# Shaping a minibinder for a Prevotella DUF4468 protein

The starting design is a 68-residue minibinder that lays a helix and a strand against a DUF4468 domain-containing protein from Prevotella.

Starting design: MSLLEELIDFITEYMSLSREALLNELREKQQEIEKSGKDKITIEPEDDHITIKSGDGEELEILDSALK

Target: MKKFLLSLLFINVSFCNIWAQNEWERPDAAVGKQKETVKTVTRKEKVEDPKYMAGAVTENEGKVEWTCKINMPGKSSQQLYDLCLGYLQDFVKEEDQLPESNVTLVNKSQRVIVATLNEWLVFKSTFLSLDRAKLNYVLVANCTDGCVELTMRNIFFRYDENDGKGMTKILAEESINDKNALNKKKTKLVTGWAKFRRMTIDRKDEVFDKFRTYLADK

Predicted complex (target, then binder):
Amino acid sequence: MKKFLLSLLFINVSFCNIWAQNEWERPDAAVGKQKETVKTVTRKEKVEDPKYMAGAVTENEGKVEWTCKINMPGKSSQQLYDLCLGYLQDFVKEEDQLPESNVTLVNKSQRVIVATLNEWLVFKSTFLSLDRAKLNYVLVANCTDGCVELTMRNIFFRYDENDGKGMTKILAEESINDKNALNKKKTKLVTGWAKFRRMTIDRKDEVFDKFRTYLADK
Amino acid sequence: MSLLEELIDFITEYMSLSREALLNELREKQQEIEKSGKDKITIEPEDDHITIKSGDGEELEILDSALK
């Protein structure tokens, strides 16, 4: 697990403006560059986008997990392993990745690659306030003849409460799954977790879409 | 859950440690696995990685560039 002090000093303040479209309720001291402001839906009749509702966060044996499968006919598992390793080595060095992001381990015989990612999710950034969490996740690429599966798992956040000085570790299983982030009737997102759930789902989609785009011309 | 999945989860949990501290955690995990009686692992520290071998011949390489 990477520590707040390292990632806070370097980067990612500007990342959220593309993804954070919601109004923030928590004023914080300004830290980084200003971000695009977000128009919010009024609270009177909020209709949440169905893409964030029941079933959008999947679980495998009690753990939050998403997998995308990409067919690559004509490629061997070794060819796909080499492509995915090169991709992930570059991905962990992208601008929105904190210094702790890295390719962590490999299994060469089973053609498995594991990367640990550390990023900021920025909920709000103005010249007067910054509301963000550190998002941590693991990507596992599993390469077989003609097929790659990319799994996002081991998802957690570190979040600095307005009244605290340390960052609290929050598991995806304690926050963004249906049990914790939906009301009993599953018609609304729980206010405290809604921003975490929306932005994590959006980031998962972006990560998978970037991966698909990379492989599509290979 | 397979042993490979269990080791991936374990290793990624402890990636914030130094190499020496991670080796200590791995040795404790090795004893835990052996006590279970189902499998065993071998931990082979190398110059720029740590190799873990399972009883069925699987090899994981933990990359030192990711440690510390």

The binder's third strand pairs with the backbone of target Thr104 and Val106. From its first helix, Ile8, Ile11 and Thr12 rest on target Val114, Leu105 and Val138, respectively. All structures and outcomes here come from computational predictions of the interface, not from measurement.

Each round modifies the baseline, the best design so far.

## Round 1

Strand residue Glu61 forms a salt bridge with target Lys108, and loop residue Ala66 touches target Asn102. Does p.Glu61Lys/p.Ala66Ser weaken binding?

Yes, it is predicted to. Lys61 keeps the backbone pairing but loses the bridge, and Ser66 finds no steady partner. Charge repulsion may contribute, though neither replacement is isolated.

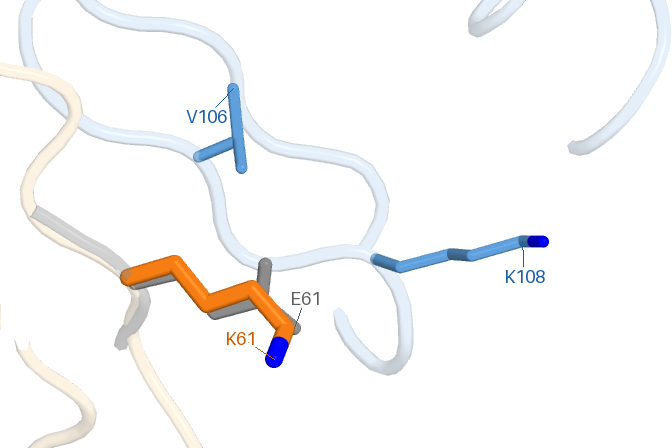
The p.Glu61Lys site, with the old side chain gray, the new one orange, and target Val106 and Lys108 blue. The close-ups each come from a single predicted structure, whose polar contacts are dashed; the discussion ignores those that don't recur across predictions.

## Round 2

Along the strand from Glu61's salt bridge, Leu63 rests on target Val103. Can you tell whether p.Glu61Lys/p.Leu63Lys improves or worsens binding?

It greatly worsens predicted binding, leaving no reliable placement. Two lysines may spoil both a charge pair and a hydrophobic contact.

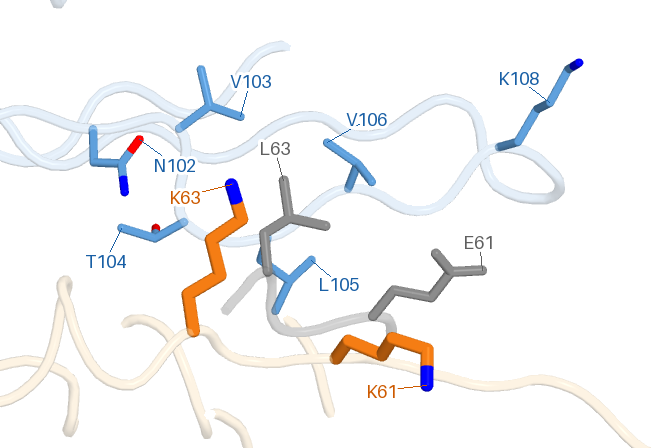
The p.Glu61Lys/p.Leu63Lys sites beside target Asn102 through Val106 and Lys108.

## Round 3

Strand residue Glu58 hydrogen-bonds to target Asn107 and Gln110, while Ala66 meets target Asn102. Judge p.Glu58Arg/p.Ala66Gly: does binding drop?

Yes, modelled binding drops sharply, and the binder's position becomes uncertain. Reversed charge or a looser loop could be responsible.

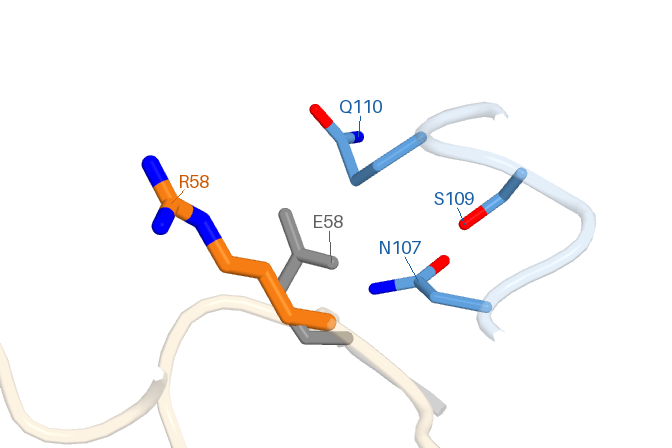
The p.Glu58Arg site with target Asn107, Ser109 and Gln110.

## Round 4

Terminal Met1 grazes target Glu61, and loop residue Ser65 makes a backbone hydrogen bond with target Asn102. Does p.Met1Lys/p.Ser65Ile weaken binding?

Yes, severely, in the prediction. No dependable arrangement emerges, so contacts cannot show which replacement matters.

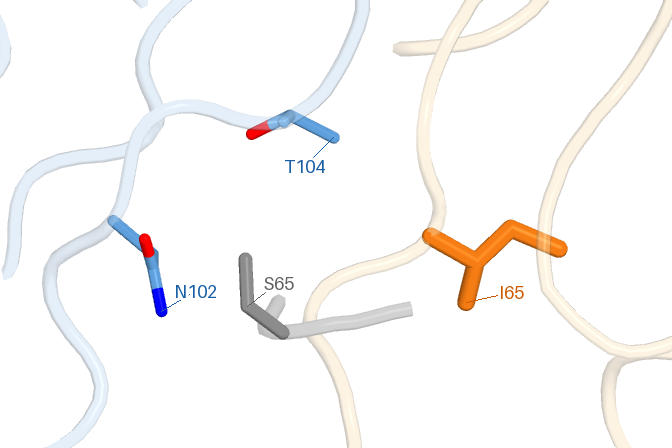
The p.Ser65Ile site, overlaid on the earlier pose, with target Asn102 and Thr104.

## Round 5

In the first helix, Thr12 touches target Val138. Does p.Thr12Leu improve or worsen binding?

Neither; the prediction looks neutral, and the baseline stays. Leu12 also reaches target Val114, a gain perhaps offset by Asp9 losing its bridge to target Lys63.

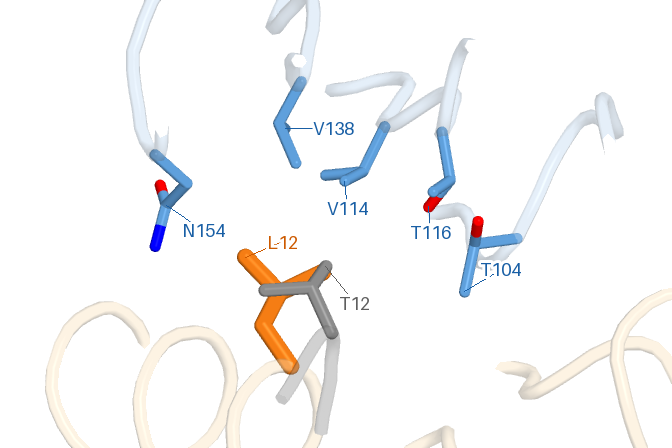
The p.Thr12Leu site with target Val114, Val138 and Asn154.

## Round 6

Glu58 bonds to target Asn107 and Gln110, and Leu63 lies against target Val103. Judge p.Glu58Asn/p.Leu63Phe: does binding drop?

No, predicted binding climbs, and both replacements enter the baseline. Asn58 keeps only the bond to target Asn107. Phe63 retains the backbone pairing and covers target Val103, Leu105 and Val106. The broad ring plausibly suits this hydrophobic patch, but either replacement could supply the gain.

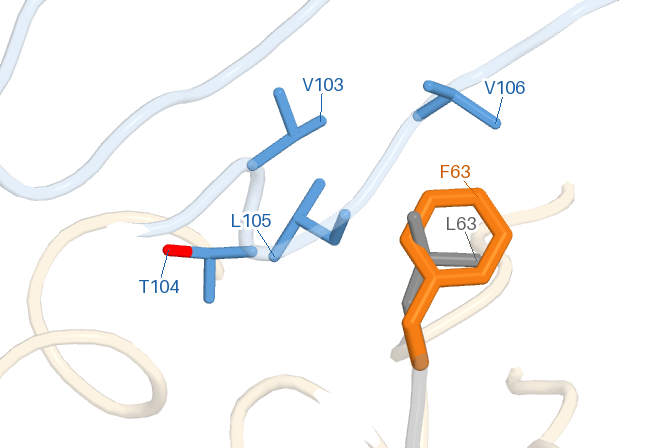
The p.Leu63Phe site against target Val103 through Val106.

## Round 7

On this new baseline, Thr12 still meets target Val138. Does p.Thr12Leu weaken binding here?

No, computed binding looks unaffected, and threonine stays. Leu12 adds contact with target Val114, while Asp9 loses its hydrogen bond to target Asn154, possibly an even trade.

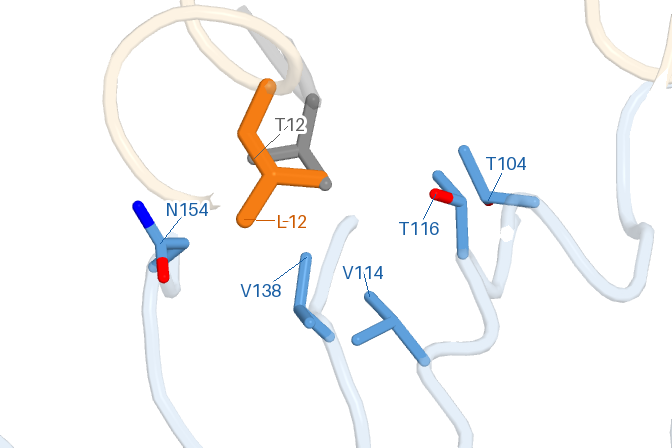
The p.Thr12Leu site among target Val114, Thr116, Val138 and Asn154.

## Round 8

Leu22, in the second helix, has no lasting target contact. Can you tell whether p.Leu22Val improves or worsens binding?

It worsens predicted binding substantially. Val22 also has no steady target partner, yet Asp9 loses its bridge to target Arg153 and Thr12 leaves target Val138. Valine, shorter and less suited to helices, may disturb the binder's own packing.

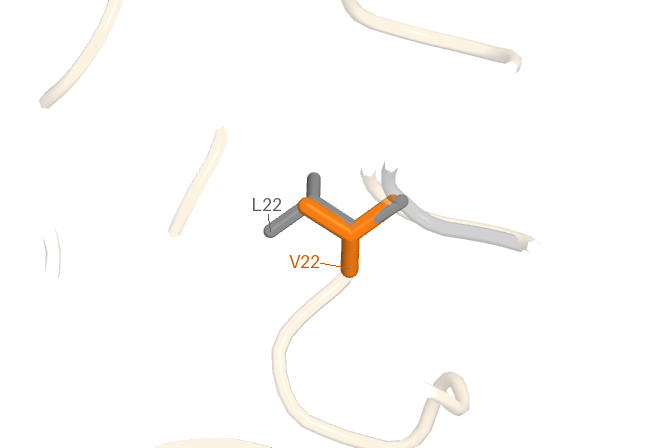
The p.Leu22Val site, with the old binder overlaid on the new pose.

## Round 9

Early in the first helix, Leu4 only brushes target Asn107 and Val112. Judge p.Leu4Gln: does binding drop?

No, it climbs in the model, and Gln4 is carried forward. It hydrogen-bonds to target Asn107, while Thr12 gains a bond to target Asn154. An amide probably suits this polar neighbour better than a hydrocarbon does.

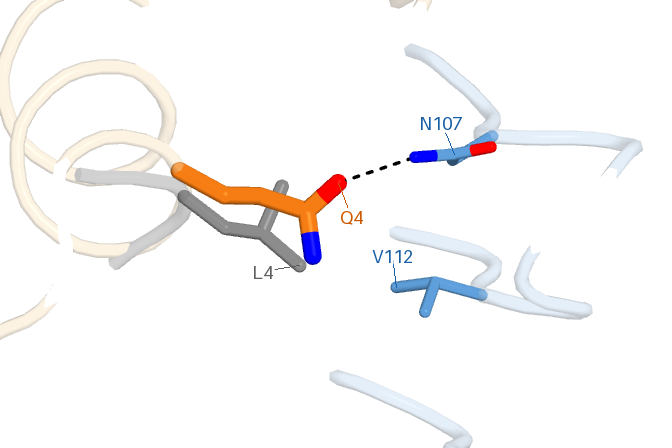
The p.Leu4Gln site with target Asn107 and Val112.

## Round 10

Strand residue Glu59 skims target Val106, Asn107 and Lys108. Does p.Glu59Thr weaken binding?

No, predicted binding looks unaffected, and the baseline stands. Thr59 is equally peripheral, suggesting that the charge here contributes little.

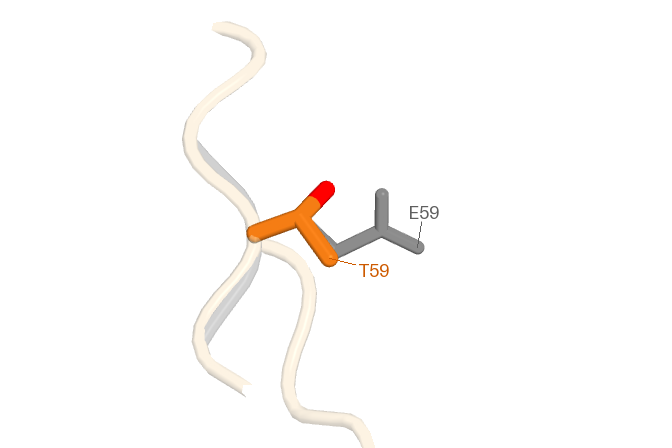
The p.Glu59Thr site, with no target residue close enough to draw.

## Round 11

Given Glu59's glancing contacts, does p.Glu59Asp improve or worsen binding?

Neither; it is computed to be neutral and is not kept. Asp59 skims the same residues, though Thr12 loses its bond to target Asn154. Side-chain length seems unimportant here too.

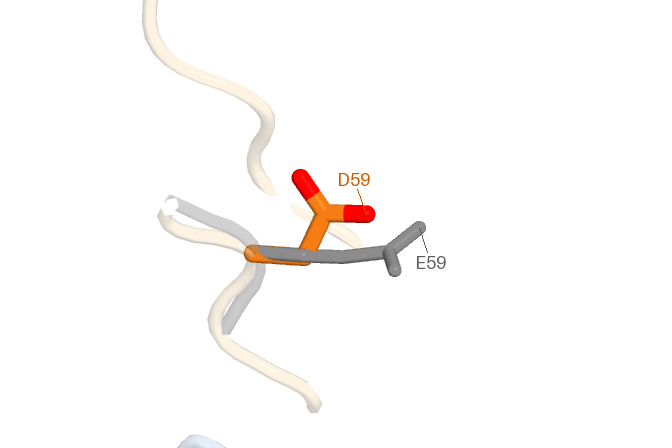
A close view of p.Glu59Asp, with no target residue in range.

## Round 12

Gln4 bonds to target Asn107, and Ala66 rests on target Asn102. Judge p.Gln4Met/p.Ala66Gln: does binding drop?

Yes, predicted binding falls steeply. Met4 trades the hydrogen bond for packing against target Leu105, Asn107 and Val112, and Gln66 has no stable contact. The binder shifts and Phe63 leaves target Val103 and Leu105, a likely cost that cannot be assigned to either replacement alone.

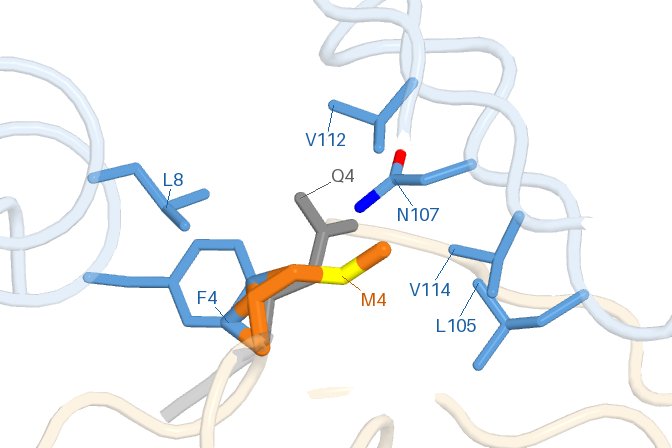
The p.Gln4Met site, with the old binder overlaid on the new pose, near target Phe4, Leu8, Leu105, Asn107, Val112 and Val114.

## Round 13

Helix residue Asp9 bridges to target Arg153 and hydrogen-bonds to target Asn154; Ala66 touches target Asn102. Does p.Asp9Ser/p.Ala66Asn weaken binding?

Yes, a large loss is predicted. Ser9 keeps only a hydrogen bond to target Arg153, Asn66 disengages, and Ser65 loses its bond to target Asn102. Both sites may contribute.

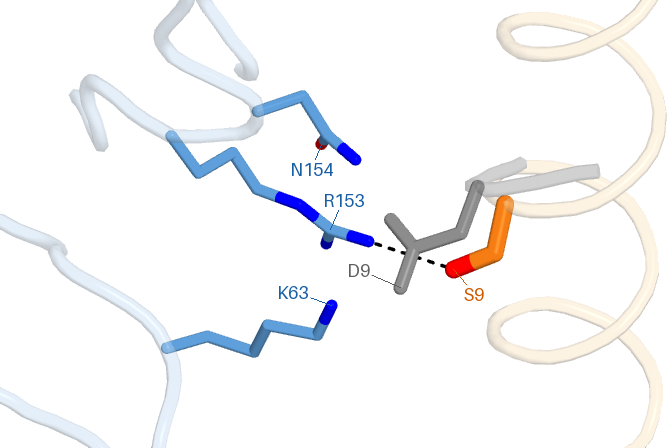
The p.Asp9Ser site with target Lys63, Arg153 and Asn154.

## Round 14

Asp9 engages target Arg153 and Asn154 as before. Can you tell whether p.Asp9Trp improves or worsens binding?

It worsens modelled binding. Trp9 lies against target Lys63, Arg153 and Asn154, but the salt bridge and hydrogen bond are gone. Bulk apparently cannot substitute for negative charge at this basic patch.

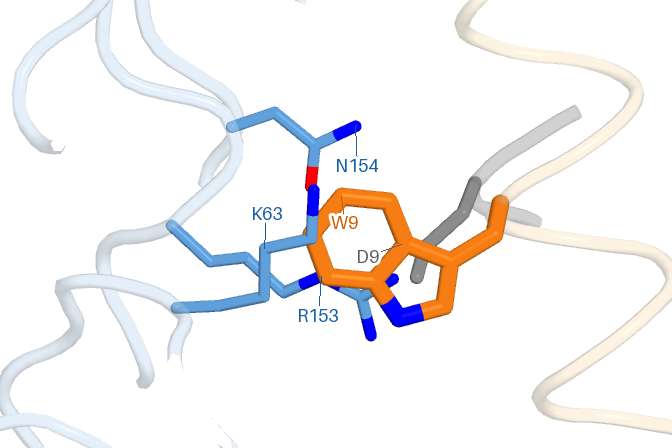
The p.Asp9Trp site with target Lys63, Arg153 and Asn154.

## Round 15

Terminal Lys68 has no consistent target partner. Judge p.Lys68Gln: does binding drop?

No, it is expected to hold steady, and lysine stays. Gln68 is likewise unengaged, which probably explains the tolerance.

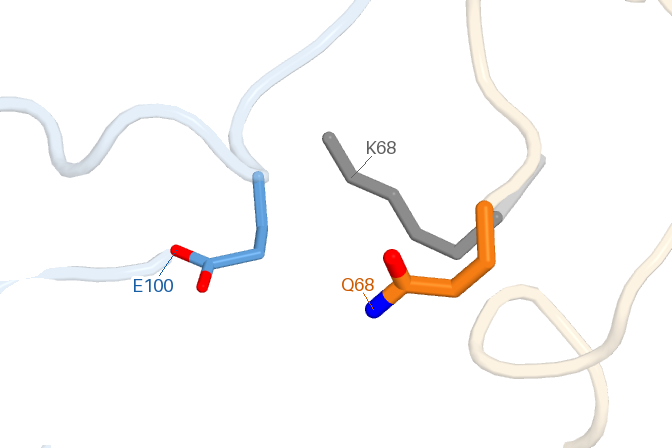
The p.Lys68Gln site with target Glu100.

## Round 16

Glu61 pairs with the backbone of target Val106 and bridges to target Lys108. Does p.Glu61Leu weaken binding?

Yes, predicted binding is far weaker. Leu61 loses both interactions and merely grazes the target strand, while Asn58 loses its bond to target Asn107. Together with round 1, this suggests that the acidic side chain helps anchor the strand.

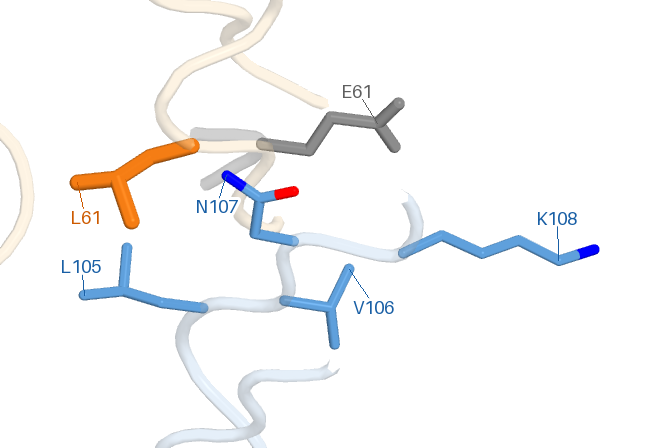
The p.Glu61Leu site beside target Leu105 through Lys108.

## Round 17

Thr12 now both touches target Val138 and bonds to target Asn154. Does p.Thr12Leu improve or worsen binding?

It improves predicted binding and joins the baseline. Leu12 keeps only the contact with target Val138. Elsewhere, Asp9 loses its bond to target Asn154, but Glu5 bridges to target Arg153, and Gly57 and Glu59 gain backbone hydrogen bonds to target Ser109 and Asn107, respectively. Only Gln4 distinguishes this variant from round 7's, so the benefit may depend on it.

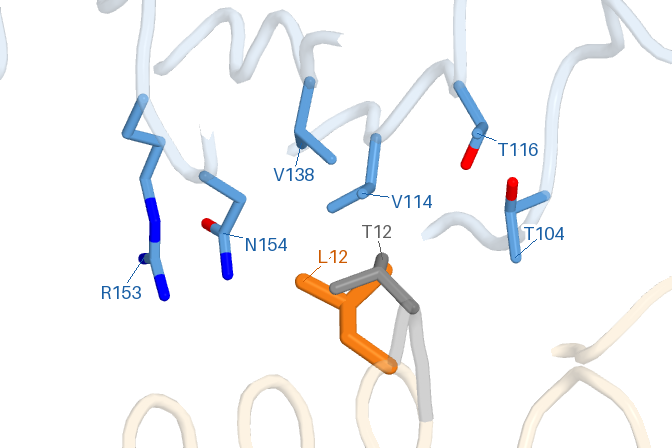
The p.Thr12Leu site with target Val114, Val138, Arg153 and Asn154.

## Round 18

Ala21, in the second helix, makes no sustained target contact. Judge p.Ala21Gly: does binding drop?

No, computed binding holds steady, and alanine stays. Gly21 also remains off the interface, and although Ser65 gains a hydrogen bond to target Asn102, the missing methyl group seems to matter little.

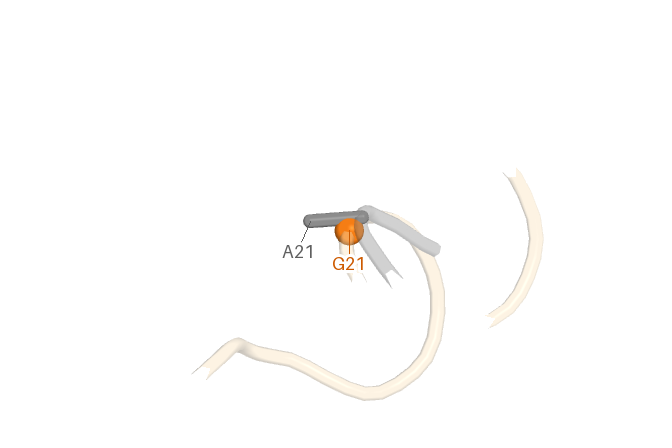
The p.Ala21Gly site, with no target residue near enough to show.

## What the target favors

The best design overall comes from round 17. It carries p.Leu4Gln/p.Thr12Leu/p.Glu58Asn/p.Leu63Phe and is predicted to bind far better than the start, with a confidently modelled interface.

Final design: MSLQEELIDFILEYMSLSREALLNELREKQQEIEKSGKDKITIEPEDDHITIKSGDGNELEIFDSALK

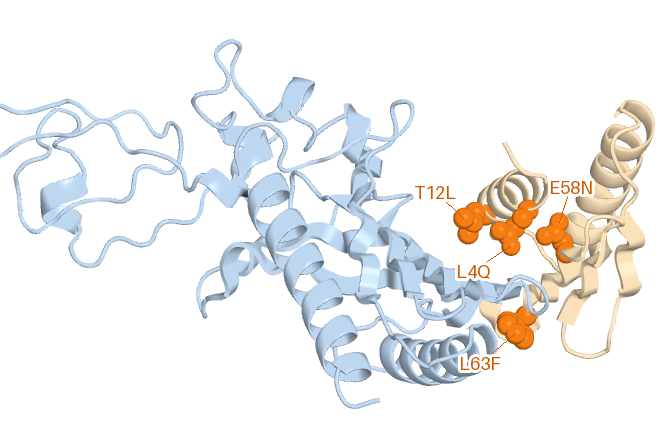
The whole final complex, with the target pale blue, the binder pale orange, and side chains that differ from the start as orange spheres.

The predictions favor a binder strand paired along target Thr104 to Lys108, with an acidic residue at binder position 61 facing that lysine. They also favor aromatic Phe63 over the target's hydrophobic strand residues together with Asn58 beside target Asn107, two replacements tested only as a pair.

On the first helix, they favor a hydrogen-bonding amide at position 4, acids at 5 and 9 near target Arg153, and hydrophobic side chains at 8, 11 and 12, although Leu12 helps only once Gln4 is present. Binder positions 21, 59 and 68 tolerate the replacements tried.

The predictions argue against removing the binder's negative charge at 9 or 61, or exchanging Leu22 for valine even though it lies off the interface. Positive charge at binder positions 1, 58 or 63 and replacements of Ser65 or Ala66 also look risky, though that evidence comes entirely from paired changes.